Designing a minibinder against a Campylobacter flavodoxin-like protein

The target is a flavodoxin-like protein from Campylobacter.

Target sequence: MKTLIILAHPDIKNSVINKRLLQEALKEPQRFSVHDLTQVYGGGDIDAAREQELIRAHDALVLQFPLHNFSCPPILKSWIDAVMTHGFAYGRGSDGIAGRKVALAVTAGIKKSDYCPQGRYHFSLREVLTPFELAFKYYFHADYRDFFAFYGAEETPGVDYVSSQDDLERGAREYAEFLRNLG

Starting binder sequence: MTEEELFEEALEEAREAAEHLEEKKEEPVTEEQFELILEHVENAVKMGEDIETGIFFVDVLFDDN

Folding the sequences together gives this model.
Amino acid sequence: MKTLIILAHPDIKNSVINKRLLQEALKEPQRFSVHDLTQVYGGGDIDAAREQELIRAHDALVLQFPLHNFSCPPILKSWIDAVMTHGFAYGRGSDGIAGRKVALAVTAGIKKSDYCPQGRYHFSLREVLTPFELAFKYYFHADYRDFFAFYGAEETPGVDYVSSQDDLERGAREYAEFLRNLG
Amino acid sequence: MTEEELFEEALEEAREAAEHLEEKKEEPVTEEQFELILEHVENAVKMGEDIETGIFFVDVLFDDN
């Protein structure tokens, strides 16, 4: 039983939050394969057949990314569009994604209290992530396991919230538990 | 490339990564850490990726920043 983590971060080495979360998976290379789209492809063309082979070799798929402008980084969108093709992800007889465990791991700069009907942005993070749920759960028919979220990942000076080291370590332990429960 | 040749290449790259980590941390790499380094390098090869990808993940794993 092995989980494939698709990492879509533009600069993981300089990330505080996503790097720390990823380290939980990197501690257990026998259980978690990390596939860093930026490291492998940079801005180049996605090799769909290769990616599909990687997906088929694993029991679960996790898409890990920071939420930028209320969406995923462009490279993850490119990967989804290139890899989730007719005959693999949808269409008659497709078996690449159908029934496969799929989850998201999302870091959001904005604090959790702002992602609610009474909050600053009105919509929950779940509502923001609806395009993924629609595609993977309802169109590709994955066993969609929702998402892990780390809120308050903003480090920009002048924002109301900056995650403490204790918050980061707690989030990392929660992420490790989330990953283990997928297996 | 045969499995034996891939393993020898992975082992050589893991030793180089361990030396890099020792310089960065200014302390010896433990046997447990070396086994993790080797596993990352081997996994990169098994996934059809460059061996430098495994070394990249080792750097990320042991980065305290």

All structures and substitution effects described here are computed predictions, not measurements.

1. What is the predicted binding outcome of E52Q? No meaningful shift. Position 52 lies in the binder's third helix, where neither glutamate nor glutamine keeps a contact with the target, so removing the charge probably matters little. The starting design remains the parent, the best design so far and the one on which the next round builds.

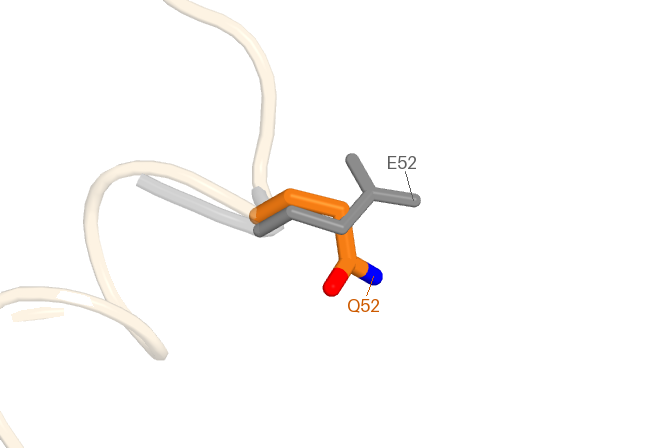
E52Q, with the old side chain gray and the new one orange; target residues, blue in close-ups, are too distant to appear here. Here and below, any dashes link polar atoms that lie close in one sampled model; the discussion ignores those that don't recur across predictions.

2. If the L36Y variant were made, would it lose grip on the target? Yes, its grip is predicted to loosen greatly. In the parent, L36 of the second helix rests against target P29. With tyrosine there, the binder has no reliable placement on the target, which suggests that the site cannot fit a large aromatic ring. Leucine stays.

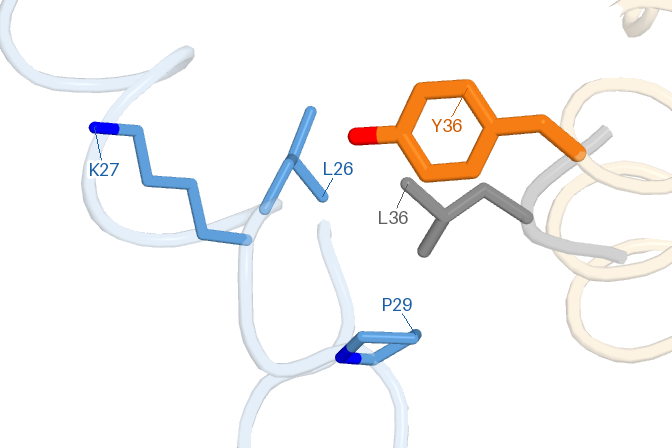
L36Y beside target L26, K27 and P29.

3. Is L36V/H40N expected to bind better or worse than the parent? Better; predicted binding improves. In the second helix, V36 only grazes target L26, K27 and P29. N40 keeps the histidine's hydrogen bond to the target L26 backbone and its contact with P29, but no longer packs against L26. Binder N43 gains hydrogen bonds to target K2 and the F32 backbone. Smaller side chains may let the helix settle more comfortably, though neither substitution can be credited alone. Both pass into the new parent.

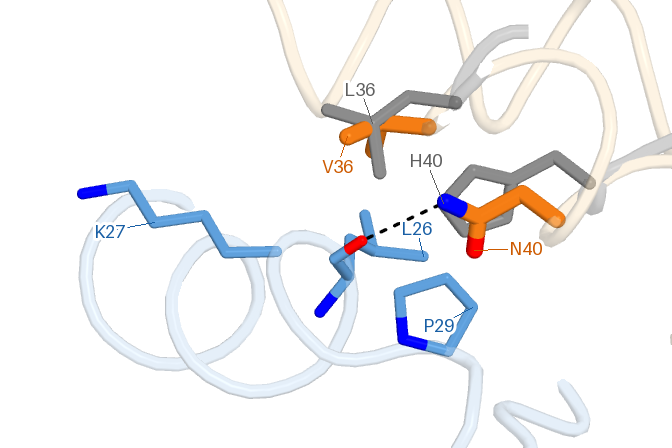
L36V/H40N with target L26, K27 and P29.

4. What does K46L do to binding? It causes a large predicted reduction. K46, in the second helix, only brushes target R50, yet the leucine variant cannot be placed on the target with confidence. So slight a contact does not explain the loss, and the parent keeps its lysine.

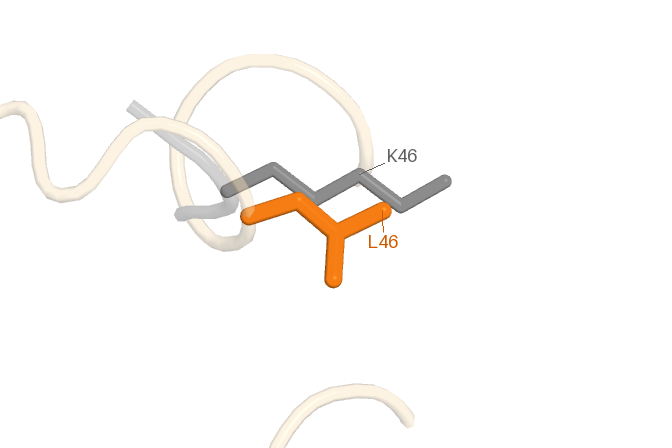
K46L laid onto the parent's pose, with no target residue near enough to draw.

5. Would the F57Y/L61I variant lose its grip? Yes, the modelled grip loosens sharply. In the third helix, F57 lies against target L26, V34 and D36. Y57 still meets V34 and D36 and hydrogen-bonds to their backbones, but leaves L26. Binder I61 keeps the leucine's contact with target L26 and loses K27. The new hydrogen bonds may not repay the lost packing, although the blame cannot be divided between the substitutions. Neither is kept.

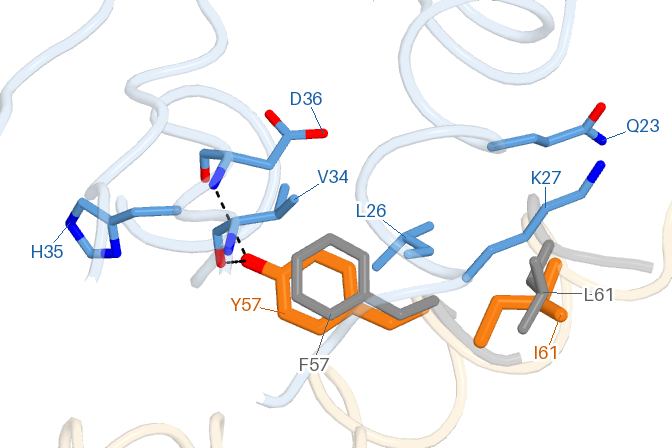
F57Y/L61I among target Q23, L26, K27, V34, H35 and D36.

6. Suppose you are weighing an order for G48A/E49A: does it bind better or worse than the parent? Far worse, by prediction. In the loop between the second and third helices, G48 skims target R50, while E49 hydrogen-bonds to target H35 and leans on V40. The variant finds no dependable binding position. Losing either the glycine's flexibility or the glutamate's hydrogen bond could be responsible, and the parent retains both residues.

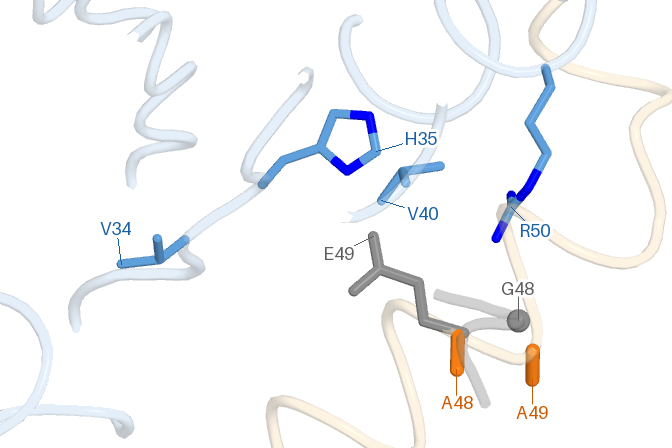
G48A/E49A laid onto the parent's pose, with target V34, H35, V40 and R50.

7. What is the binding outcome of M47Y? A steep computed reduction. M47, at the end of the second helix, sits against target S33 and L54, and its backbone hydrogen-bonds to target R50. Tyrosine keeps L54 and reaches target H58 but gives up S33 and R50. Binder N40 gains contact with target L26, while binder N43 loses its bond to target F32. The rigid ring probably fits less well than flexible methionine, which stays.

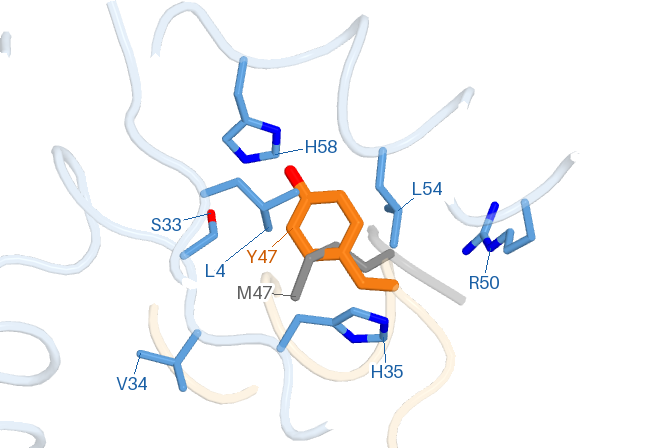
M47Y with nearby target residues, including S33, R50, L54 and H58.

8. If F56Y were made, would the binder's hold weaken? No, it is predicted to stay about the same. F56, in the third helix, contacts target I12, K13 and Q39. Tyrosine keeps I12 and Q39 and trades K13 for packing and a hydrogen bond with target D36. Nearby, binder D59 gains packing against target K13, and binder D63 loses its packing against target K19. The gains and losses seem to cancel, and the parent is unchanged.

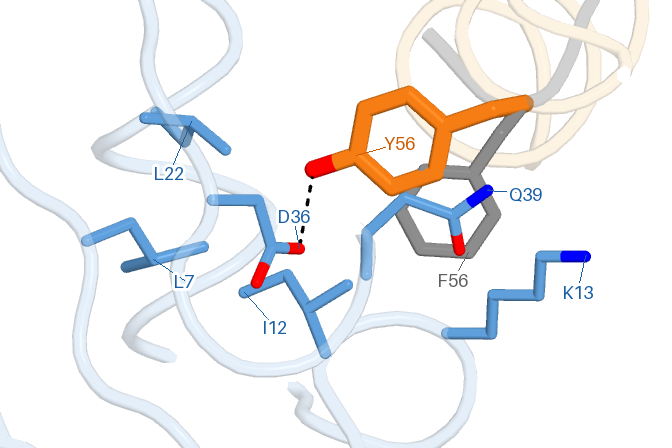
F56Y with surrounding target residues, including I12, K13, D36 and Q39.

9. Does F57M bind the target better or worse than the parent? Better; modelled binding improves. Methionine meets the same target residues as phenylalanine, L26, V34 and D36, and binder D63 gains a salt bridge to target K13. A flexible nonpolar chain may follow this surface more closely than a flat ring, letting the end of the third helix sit more favorably. F57M is carried forward.

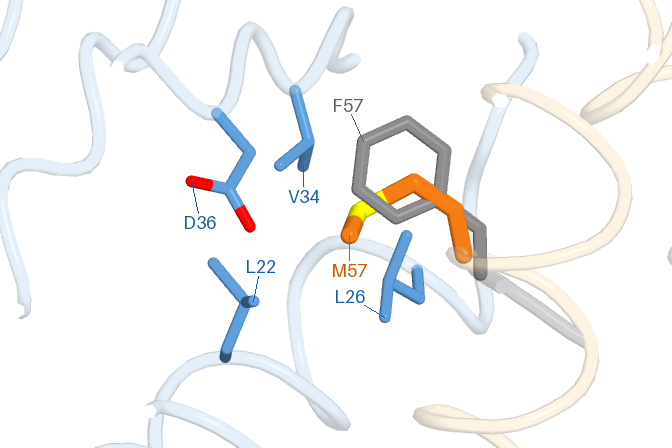
F57M against target L22, L26, V34 and D36.

10. How does E39D affect binding? There is no meaningful predicted shift. E39, in the second helix, touches target P29 and Q30, whereas the shorter aspartate reaches only P29. At the binder's tail, D64 gains a backbone hydrogen bond to target K19, and N65 engages target R20 and Q23. These additions bring no clear net benefit, so the parent keeps E39.

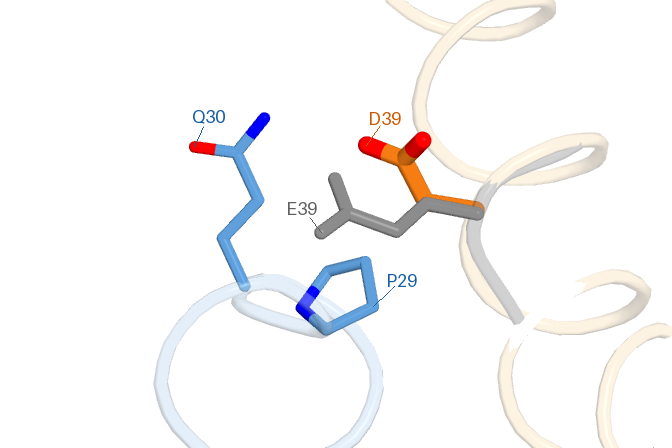
E39D next to target P29 and Q30.

11. Would E49V cost the binder its grip? Yes, a much looser grip is predicted. The loop glutamate hydrogen-bonds to target H35 and lies against H35 and V40. With valine, no bound arrangement can be trusted. This short, branched side chain cannot make that hydrogen bond, so glutamate's reach and polarity probably matter here. The substitution is dropped.

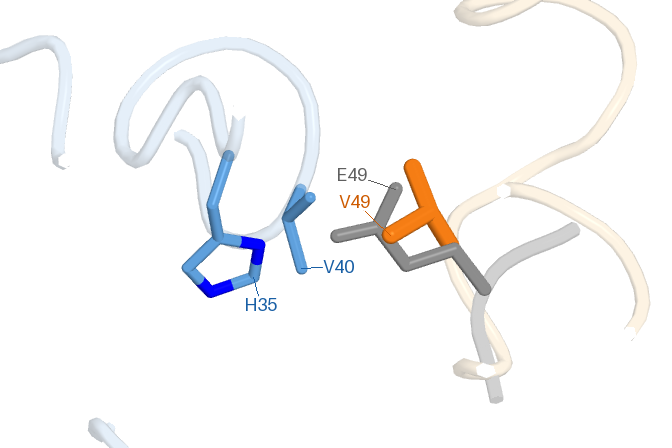
E49V laid onto the parent's pose, near target H35 and V40.

12. If you ordered E49L/F56Y, should you expect better or worse binding than the parent's? Much worse; predicted binding falls steeply. L49 leaves target H35 and V40 for L54, while Y56 makes the same contacts as in round 8. Binder V36, M47 and M57 lose their packing against target P29, S33 and D36, respectively. Because F56Y alone is about neutral, albeit on an earlier parent, E49L is the likelier cause. Neither is carried forward.

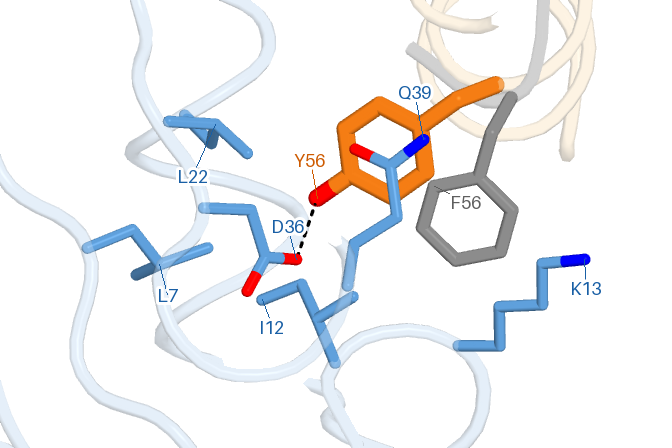
The F56Y substitution of this pair, with target residues including I12, K13, D36 and Q39.

13. What is the outcome of G48Q? A large reduction in predicted binding. In the parent, the backbone of G48 hydrogen-bonds to target R50; with glutamine, the binder's position on the target becomes uncertain. Glycine allows backbone angles that other residues resist, and the loop may need them to present binder E49 to target H35. Glycine stays.

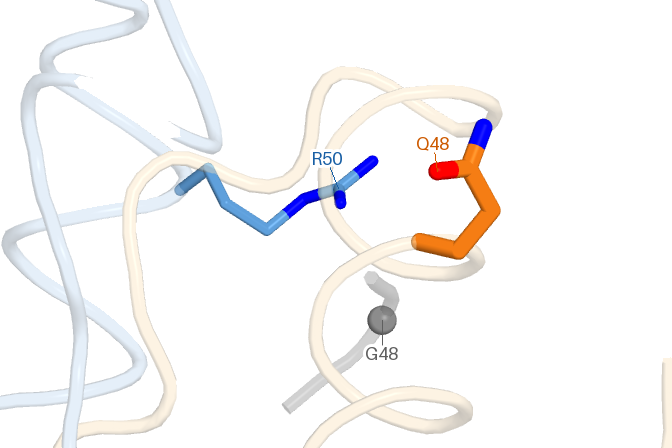
G48Q laid onto the parent's pose, beside target R50.

14. If the T53S variant were made, would it lose grip? No, its grip is expected to tighten. T53, in the third helix, presses against target Q39, while serine only lightly touches Q39 and V40. Removing threonine's methyl group may relieve crowding, though the contacts alone do not establish a reason. T53S joins the parent.

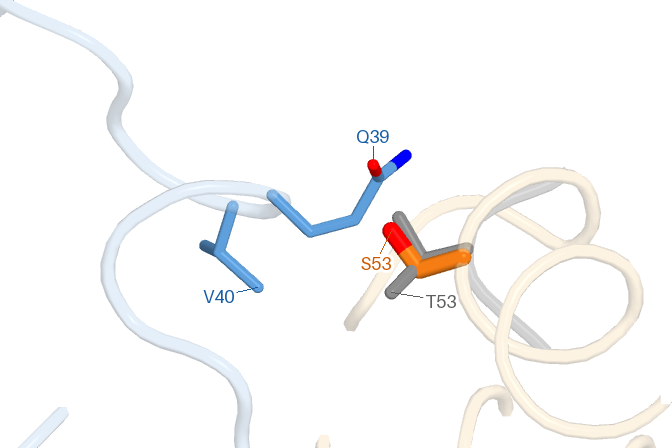
T53S near target Q39 and V40.

15. If you ordered E52Q on this parent, would the variant hold the target more tightly or less? Neither; its hold is predicted to be about the same. Glutamate and glutamine both just skim target Q39. As in round 1, the charge at this peripheral position appears unimportant, and E52 remains.

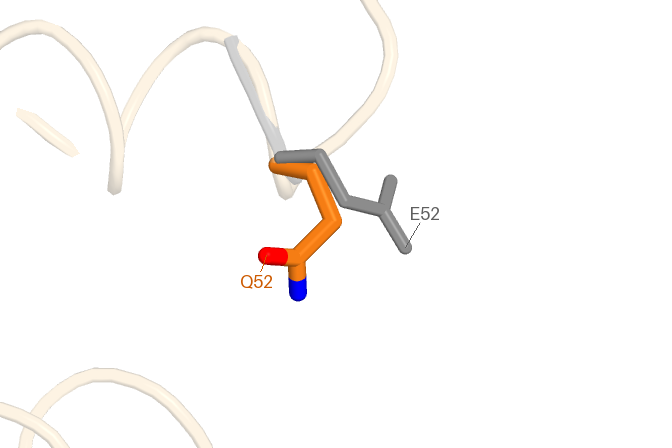
E52Q, with no target residue close enough to show.

16. What does I51V do to binding? It brings a predicted reduction. Neither residue, at the start of the third helix, holds a contact with the target, yet contacts shift elsewhere. Binder N43 and M47 regain hydrogen bonds to target F32 and R50. Binder V36 and E49 lose packing against target K27 and H35, and binder L61 loses a backbone hydrogen bond to target Q23. Isoleucine may help hold the binder's own helices in place, and it is retained.

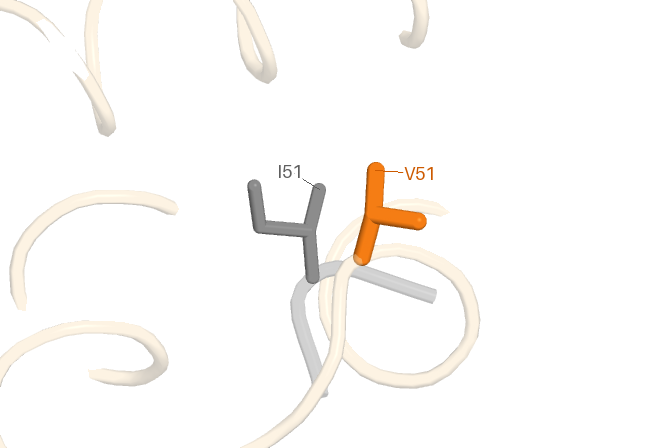
I51V, with no target residue within drawing range.

17. Would E13Y/K46A loosen the binder's hold? Yes, the computed hold weakens. Binder position 13, in the first helix, has no lasting target contact before or after. A46 removes a positive charge that sits close to target K2, which might seem helpful, but binder K24 now approaches the like-charged target K13. Binder V36 also loses target K27, while binder N43 regains its bond to target F32. The effects of the substitutions cannot be separated, and both are dropped.

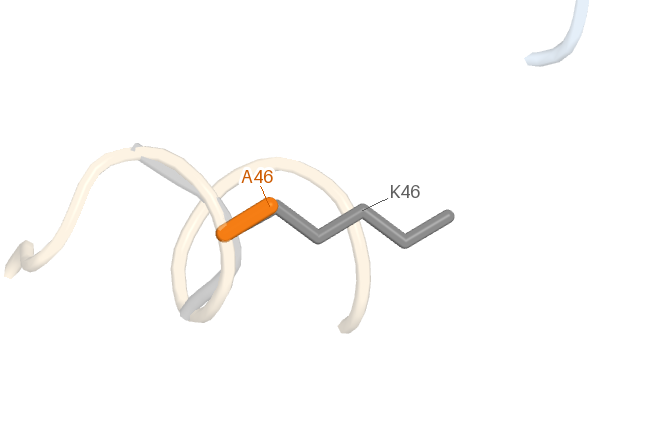
The K46A substitution of this pair, with no target residue near enough to appear.

18. Does L6K bind better or worse than the parent? Worse; predicted binding drops. Neither leucine nor lysine at this first-helix position makes a persistent target contact, so the interface offers no explanation. A charge in place of a nonpolar side chain may disturb the binder's own fold. L6 stays.

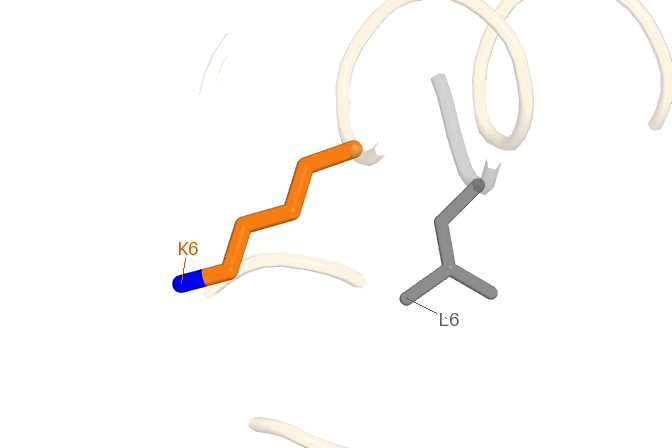
L6K, with no target residue close enough to draw.

The best design overall is the variant made in round 14, carrying L36V/H40N/T53S/F57M. It is predicted to bind far better than the starting design, and its interface is modelled with confidence.

Final binder sequence: MTEEELFEEALEEAREAAEHLEEKKEEPVTEEQFEVILENVENAVKMGEDIESGIFMVDVLFDDN

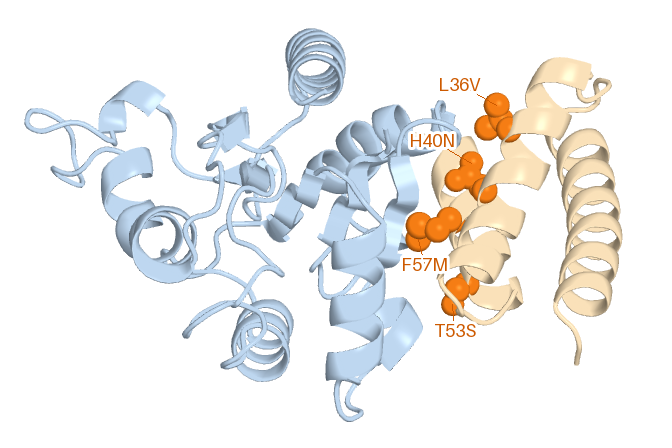
The final complex, with the target pale blue, the binder pale orange and the side chains changed by L36V/H40N/T53S/F57M as orange spheres.

The predictions favor a binder that meets this target with its second and third helices and the loop between them. Against target L26, K27 and P29, they favor compact side chains, with binder V36 and N40 tested as a pair, while binder N43 hydrogen-bonds to target K2 and the P29 backbone. Flexible methionine is preferred over the aromatic rings tried at binder position 47, facing target S33 and L54, and at position 57, facing target L26, V34 and D36. The loop does best with glycine at 48 and a glutamate at 49 that reaches target H35.

In the third helix, the predictions prefer serine to threonine at 53 and accept either phenylalanine or tyrosine at 56, against target I12 and Q39. Binder V60 and L61 cover target L26, and binder D63 pairs with target K13 and K19, although none of these is varied alone. The changes to avoid are tyrosine at binder 36 or 47, the F57Y/L61I pair, nonpolar replacements for E49 and the loss of G48. Binder L6, K46 and I51 are also best kept: they have little or no contact with the target, yet every variant that replaces them is predicted to bind less well.